# Minibinder design against the AbiJ N-terminal domain-containing protein

The target is the AbiJ N-terminal domain-containing protein from Brevundimonas.

Target sequence: MYLDPHSGKRVLQIARVAGDKFTEGKWLELGLLTNSHDIVTGHSRLLRSLSWGDPDYPDNVLAVLTQIVARDEANLGIIENYLSGEIEPEGENISTEKSKGRLITFCPAVFDVPEEGVDPKLIAVMMPFDGFSPVYEAITGACQIAGLRAQRADDIWDHQTIIQDVFSLIFRSRAVVCDYTGRNPNVFYEAGIAHTLGKTVIPITQHPSDVPFDVSHHRYIRYLNNSEGLETMKKQLIRKLQSLRS

Starting binder sequence: HKEAEYQRLLRQRRSARLFFMLAALQYGDDGDSPYFSSGYTEEQRENFRKFRLSFFRALDKHFDELLEEVKS

In silico complex, binder last:
Amino acid sequence: MYLDPHSGKRVLQIARVAGDKFTEGKWLELGLLTNSHDIVTGHSRLLRSLSWGDPDYPDNVLAVLTQIVARDEANLGIIENYLSGEIEPEGENISTEKSKGRLITFCPAVFDVPEEGVDPKLIAVMMPFDGFSPVYEAITGACQIAGLRAQRADDIWDHQTIIQDVFSLIFRSRAVVCDYTGRNPNVFYEAGIAHTLGKTVIPITQHPSDVPFDVSHHRYIRYLNNSEGLETMKKQLIRKLQSLRS
Amino acid sequence: HKEAEYQRLLRQRRSARLFFMLAALQYGDDGDSPYFSSGYTEEQRENFRKFRLSFFRALDKHFDELLEEVKS
């Protein structure tokens, strides 16, 4: 779709600022705010040219922002507001010397890091709750056979304090089993935490289409939700869990 | 060796960002999600949105520092 000259000038302005300031995380945030994650993540060059510092990055920025605005002209105002800093909770308070080591900072400081450290026998299980008791029993059994202990967050989280317990479970775990059946957003969020912390993630699902395409190159366990399918999944899971033991 | 670790960190960052983005899309713009819709005020919903956005920024800074460390 062609943009009129006034919108075109505004798109050129936001492209210049975004090209200068944006990281991959800011691109993903913008995709969320504009209902355009498919444009941001689906562009063959945008995030790659950003990551490698390639000279075509400014052109890719312009192309992506033009597509986002062409989808819905209201997005232009949303992008402009995002660039104005109205969503900046942190500000410039980080003026100290560069850290010598790795620090995970969540602003606002929402998560406490457990003192106990990693439990080498603990397997965190991220899965839907309703209708999944037989699946959880199979996972627990597989863990027991491999000399490990499964633990699942029992609560349906509806508040930040519940998510702190989930963070603590993932942080303390040796590895994480994630069941993507039904594309549950809580499971996706919990998987995001696991990947941020560098945990080994063992994906399982009843439906392969529920596994995100960009991570489908990882091996995952597809299972049928019946007694024979759960027994097969349990055997596959035992082999995977045994490979984690040194 | 440094190159392999750098690529591993890039994949780790991409996976983390993807899953947080997918979670946010499934929640949508909605205050009507069963996980957040009842009992939440407009102020509480805005605070949750700000939390998710500030988390993306913290994630970005974290991985940038790790990637720079490997490059040096």

All structures here are computed, so every effect on binding is a prediction rather than a measurement.

Round 1. F20L/L53A/D60L alters the starting binder's Phe20, which rests against target Tyr189, Gly192 and Ile193, along with Leu53, against target Glu29, and Asp60, which grazes target Gly25. Computed binding goes down, and the variant has no reliable placement on the target. Leucine may cover the Phe20 patch less well than a ring, though any of the replacements could be responsible.

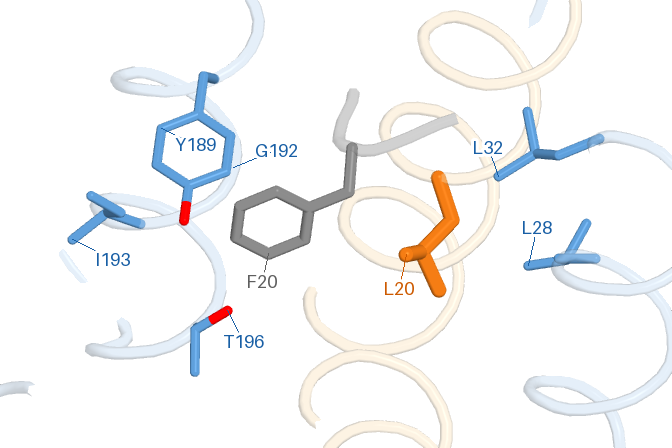
F20L overlaid on the earlier pose near target Tyr189, Gly192 and Ile193, with the old side chain gray, the new one orange and target residues blue. Only one of the repeated predictions is pictured each time, with dashes for its possible hydrogen bonds; the text goes by what most predictions agree on, which may be fewer bonds.

Round 2. A16E/L22R/L53E puts charges where the binder touches target His195 (through Ala16), Phe188 and Pro212 (through Leu22), and Glu29 (through Leu53). The result is a predicted loss. No trustworthy complex emerges, but arginine plausibly suits the nonpolar Phe188 patch poorly, and binder Glu53 could repel target Glu29.

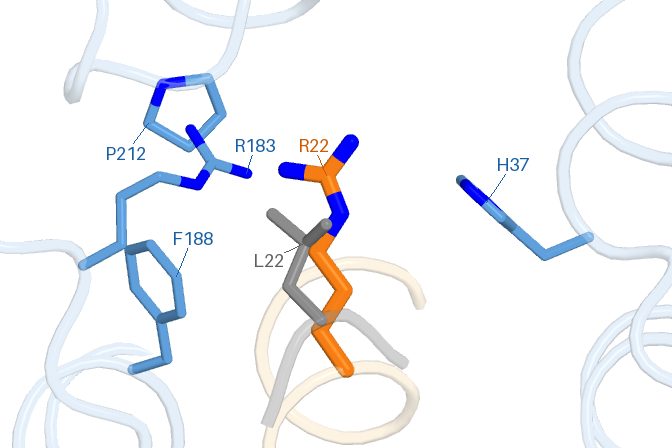
L22R overlaid on the earlier pose, beside target Arg183, Phe188 and Pro212.

Round 3. In Q12K/L25N/E65F, binder Gln12 starts out hydrogen-bonded to the backbone of target His195 and touching Gly198. Binder Leu25 meets target His37, while Glu65 has no lasting partner. Predicted binding is weaker. With the binder's position uncertain, disruption of that backbone bond is only a possible cause.

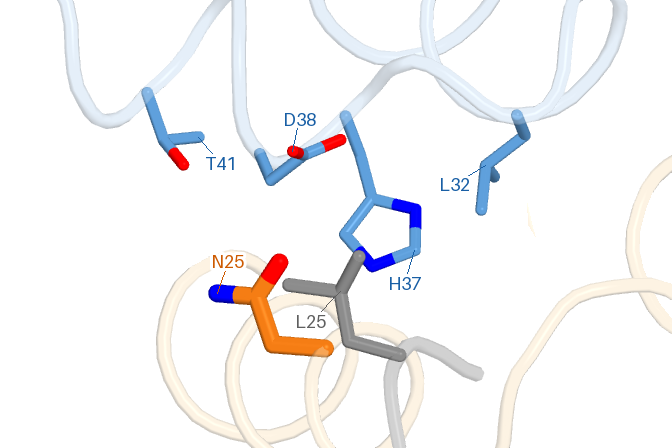
L25N near target Leu32, His37 and Thr41.

Round 4. F19A/Y35F/L66F changes binder Phe19, nestled among target Tyr180, Phe188, Ala191, His195, Pro212 and Val215. It also changes the binder's loop residue Tyr35, against target Asn186, and the unengaged Leu66. This variant is expected to be a weaker binder, and its docking is unresolved. Alanine probably leaves the largely hydrophobic pocket unfilled.

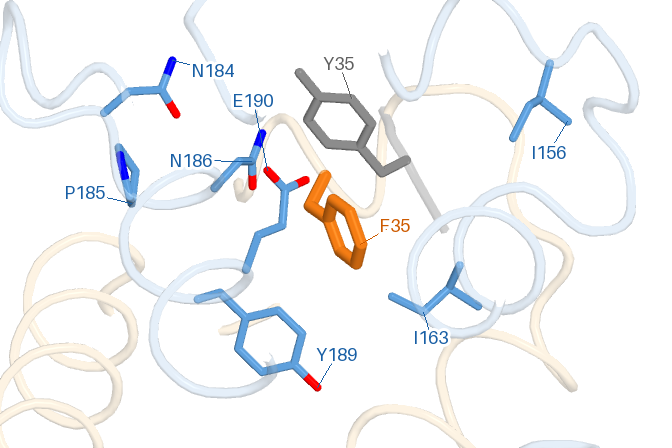
Y35F near target Pro185, Asn186 and Tyr189.

Round 5. R14L/L22I/F55W replaces binder Arg14, which has no stable contact, Leu22, which lies on target Phe188 and Pro212, and Phe55, on target Phe106. Computed binding falls, leaving no dependable structure to inspect. Both contacting positions stay hydrophobic, so shape may matter: isoleucine branches close to the backbone, and tryptophan needs more room.

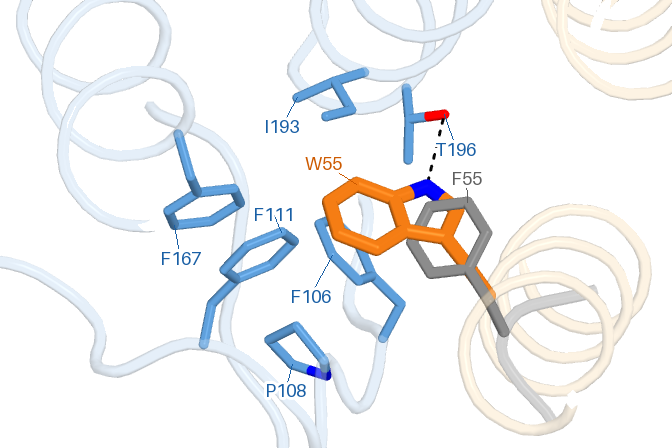
F55W among target Phe106, Phe111 and Ile193.

Round 6. F19K/F56M/E65D affects the binder's pocket-filling Phe19, its Phe56 against target Leu32, and its free Glu65. The combination is expected to reduce affinity and yields no convincing bound arrangement. Burying a lysine charge is likely costly and, as in round 4, the pocket would lose its ring.

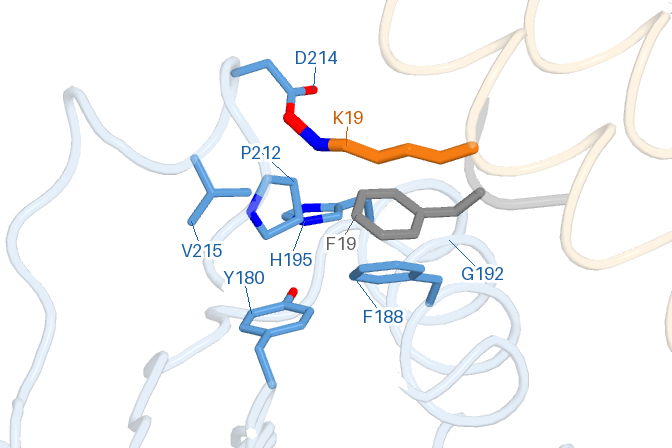
F19K among target Tyr180, Phe188, His195 and Val215.

Round 7. L10K/A16I/F51L changes binder Leu10, which lacks a regular partner, Ala16, against target His195, and Phe51, against target Phe111 and Tyr189. Another predicted loss follows, without a credible pose, so the starting design remains the current lead. Together with round 2, this suggests limited room at binder position 16, although neither round isolates it.

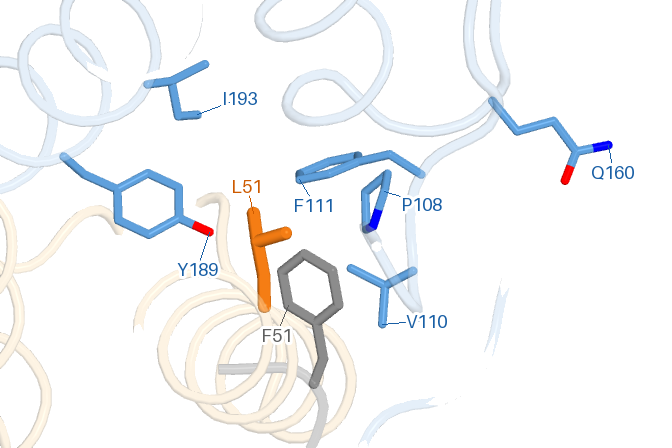
F51L near target Val110, Phe111 and Tyr189.

Round 8. Q12R/L22F/L59A replaces binder Gln12, bonded to the target His195 backbone, Leu22, on target Phe188 and Pro212, and Leu59, on target Thr196. Computed binding goes up, and this becomes the current lead. Binder Arg12 hydrogen-bonds to the backbones of target His195 and Thr196 and forms a salt bridge with target Glu97, while binder Phe22 and Ala59 keep their predecessors' partners. The binder shifts, bringing its Arg52 onto target Tyr189 and lifting its Ala16 off target His195. Arginine's several hydrogen-bond donors and a ring against target Phe188 may both help, but their contributions cannot be separated.

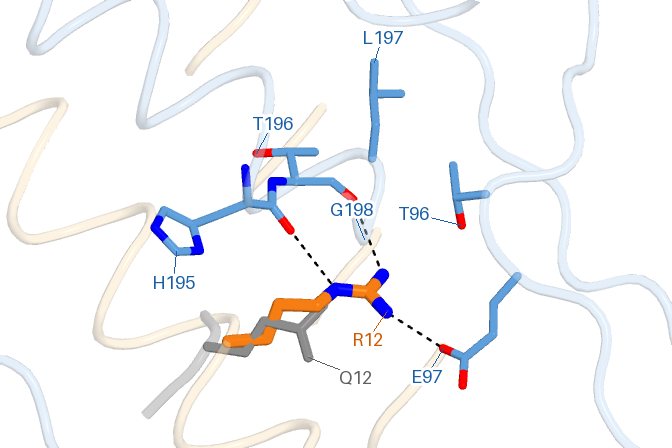
Q12R beside target Glu97, His195, Thr196 and Gly198.

Round 9. E5L/N47Q/R57K changes binder Glu5, which pairs with target Arg102 but sits near the like-charged Glu97, and binder Asn47, which has no settled contact. Binder Arg57 bridges to target Glu29 and hydrogen-bonds to the target Ile87 backbone. Predicted binding is weaker than the current lead's. Binder Leu5 holds no contact, and Gln47 and Lys57 only brush the target. The pose moves, and binder Arg12 loses both backbone bonds. Giving up so many polar links probably outweighs relieving one repulsion.

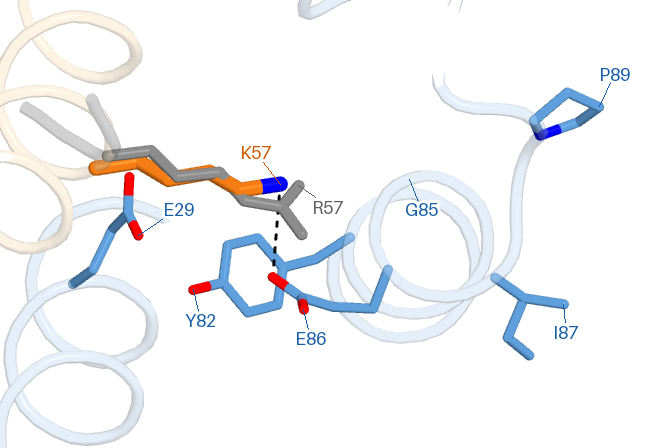
R57K near target Glu29, Tyr82 and Ile87.

Round 10. S15A/F51Q/F55T/F63L replaces binder Ser15, on target His195, and three rings of the binder's second helix. Of these, Phe51 touches target Val110 and Ile163, Phe55 spans a broad hydrophobic target patch including Phe106, Phe111 and Ile193, and Phe63 meets target Thr196. The outcome is a predicted gain, and all four are carried forward. Binder Thr55 lies against target Phe111 and hydrogen-bonds to target Tyr189. Binder Ala15, Gln51 and Leu63 keep target His195, Ile163 and Thr196, respectively, and a shift returns binder Ala16 to target His195. Smaller side chains may let the helices seat better, and alanine generally favors a helix more than serine does.

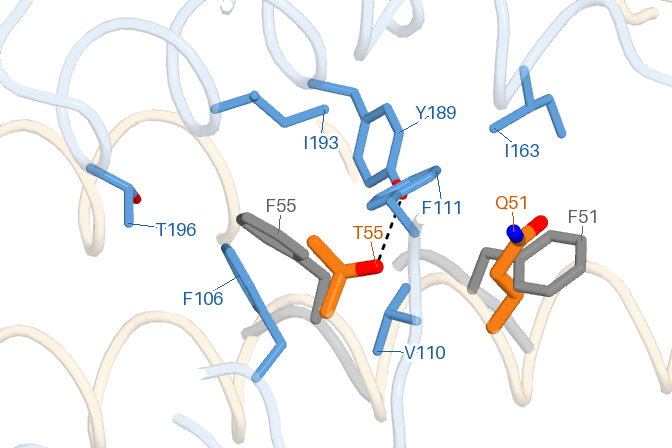
F55T and F51Q near target Phe111, Ile163 and Tyr189.

Round 11. R12K/F22Y/A58L changes binder Arg12, bonded to the target His195 and Thr196 backbones, Phe22, on target Phe188 and Pro212, and Ala58, which skims target Phe106 and Val110. Computed binding drops sharply. Binder Lys12 bonds to target His195 and the Lys199 backbone instead, while binder Tyr22 keeps the same neighbors and Leu58 makes only glancing contact. As the pose shifts, binder Tyr27 loses its hydrogen bond to target Asn186. Lysine preserves arginine's charge but not its bonding geometry, which may explain part of the loss.

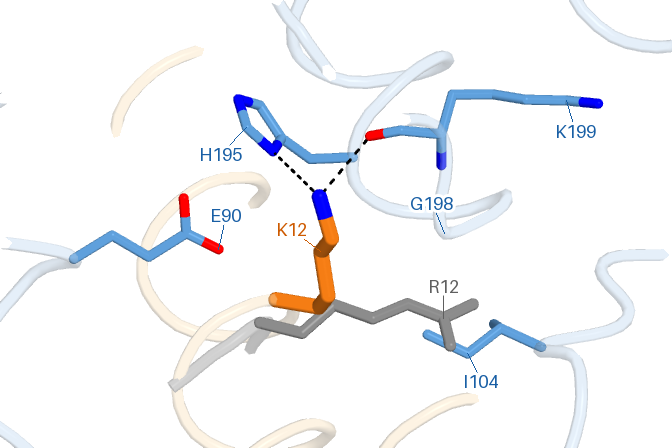
R12K with the old binder overlaid on the new pose, near target His195, Gly198 and Lys199.

Round 12. L18R/L25E/H62Y replaces binder Leu18, Leu25 and His62, which touch target Asp214, His37 and Ile104, respectively. The variant is expected to be a stronger binder and takes over as the current lead. Binder Arg18 forms a salt bridge with target Asp214 and reaches Val215. Binder Tyr62 stays on target Ile104, and Glu25 scarcely meets target His37. Elsewhere, binder Arg17 gains a salt bridge to target Glu24. Giving an acidic residue a positive partner in place of leucine is a plausible contributor.

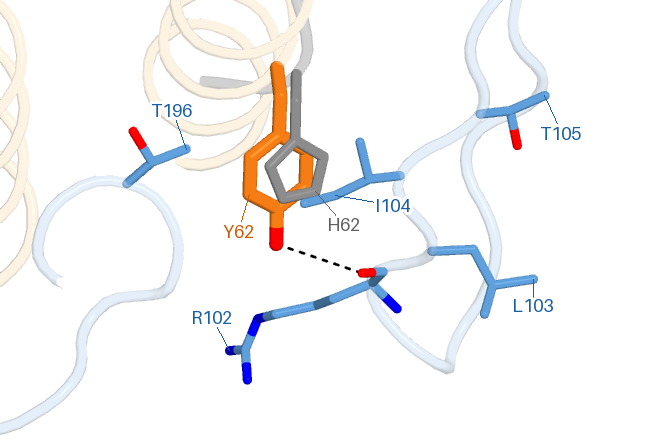
H62Y near target Arg102, Ile104 and Thr196.

Round 13. R12M/D29N/L53N/A59I alters the binder's backbone-gripping Arg12, its loop residue Asp29, just touching target Asn35, its Leu53, on target Leu32 and Leu33, and its Ala59, on target Thr196. A large predicted loss results, and the binder cannot be placed with confidence. Methionine's side chain cannot donate arginine's hydrogen bonds, and asparagine is a poor match for leucines, so several penalties may add up.

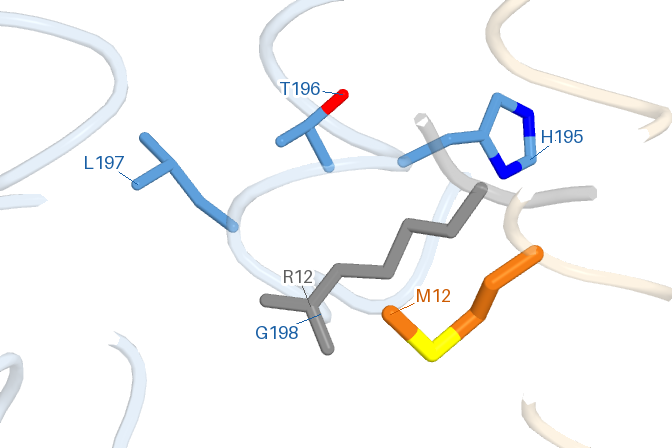
R12M beside target His195, Thr196 and Gly198.

Round 14. F20I/A59S/Y62L changes binder Phe20, across target Tyr189, Gly192 and Ile193, plus binder Ala59 and Tyr62, on target Thr196 and Ile104. Predicted binding weakens. Binder Ile20 retains only target Gly192, and binder Leu62 leaves target Ile104, although binder Ser59 adds a hydrogen bond to target Thr196. The reach of the two rings seems to be worth more than that bond.

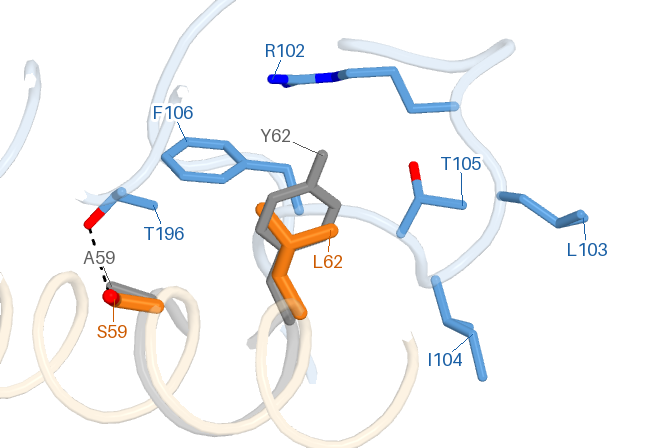
Y62L and A59S near target Ile104, Phe106 and Thr196.

Round 15. Q26L/F48L/K61R replaces binder Gln26, against target Arg183, Pro185 and Phe188, and binder Phe48 and Lys61, neither steadily engaged. Computed binding is essentially unchanged, and the current lead stays. Binder Leu26 keeps the same partners, suggesting that the amide is dispensable. Binder Arg61 gains a salt bridge to target Glu88 while binder Arg17 loses its bridge to target Glu24, possibly an even trade.

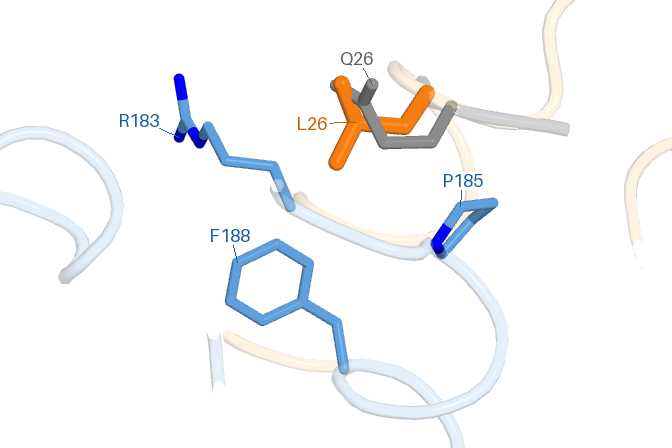
Q26L against target Arg183, Pro185 and Phe188.

Round 16. R12K/F20M/L53I/Y62I changes binder Arg12 (bonded to target His195 and Thr196), Phe20 (over target Gly192 and its neighbors), Leu53 (on target Leu32 and Leu33) and Tyr62 (on target Ile104). The set is expected to reduce affinity greatly, and no reliable complex is found. It may combine the bonding problem of round 11 with the ring losses of round 14.

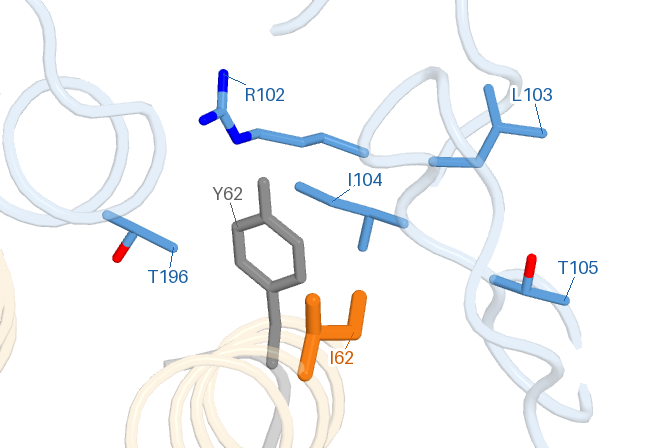
Y62I overlaid on the earlier pose, near target Arg102, Ile104 and Thr196.

The best design overall is that of round 12, carrying Q12R/S15A/L18R/L22F/L25E/F51Q/F55T/L59A/H62Y/F63L. Its predicted binding is far stronger than the starting design's, and its interface is modelled with confidence.

Final binder sequence: HKEAEYQRLLRRRRAARRFFMFAAEQYGDDGDSPYFSSGYTEEQRENFRKQRLSTFRAADKYLDELLEEVKS

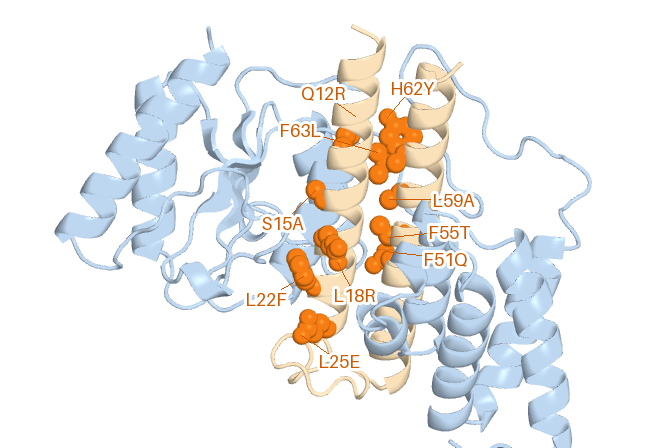
The whole final complex, with the target pale blue, the binder pale orange and side chains that differ from the start as orange spheres.

Because every replacement comes with others, the preferences at single positions are inferences. On the binder's first helix, the predictions favor an aromatic core: Phe19 in the pocket lined by target Tyr180, Phe188 and His195, Phe20 over target Gly192, and Phe22 on target Phe188 and Pro212. Around that core, they favor binder Arg12 for bonding to the target backbone, Arg17 and Arg18 opposite target Glu24 and Asp214, and small residues at 15 and 16 against target His195. Binder position 26 appears to accept glutamine or leucine.

On the second helix, the predictions favor binder Leu53 on target Leu32 and Leu33, Thr55 bonded to target Tyr189, Arg57 paired with target Glu29, a compact Ala59 by target Thr196, and Tyr62 on target Ile104. They disfavor designs that remove the rings at binder positions 19, 20 or 62, enlarge position 16, put charge into the aromatic core, or exchange Arg12, even for lysine.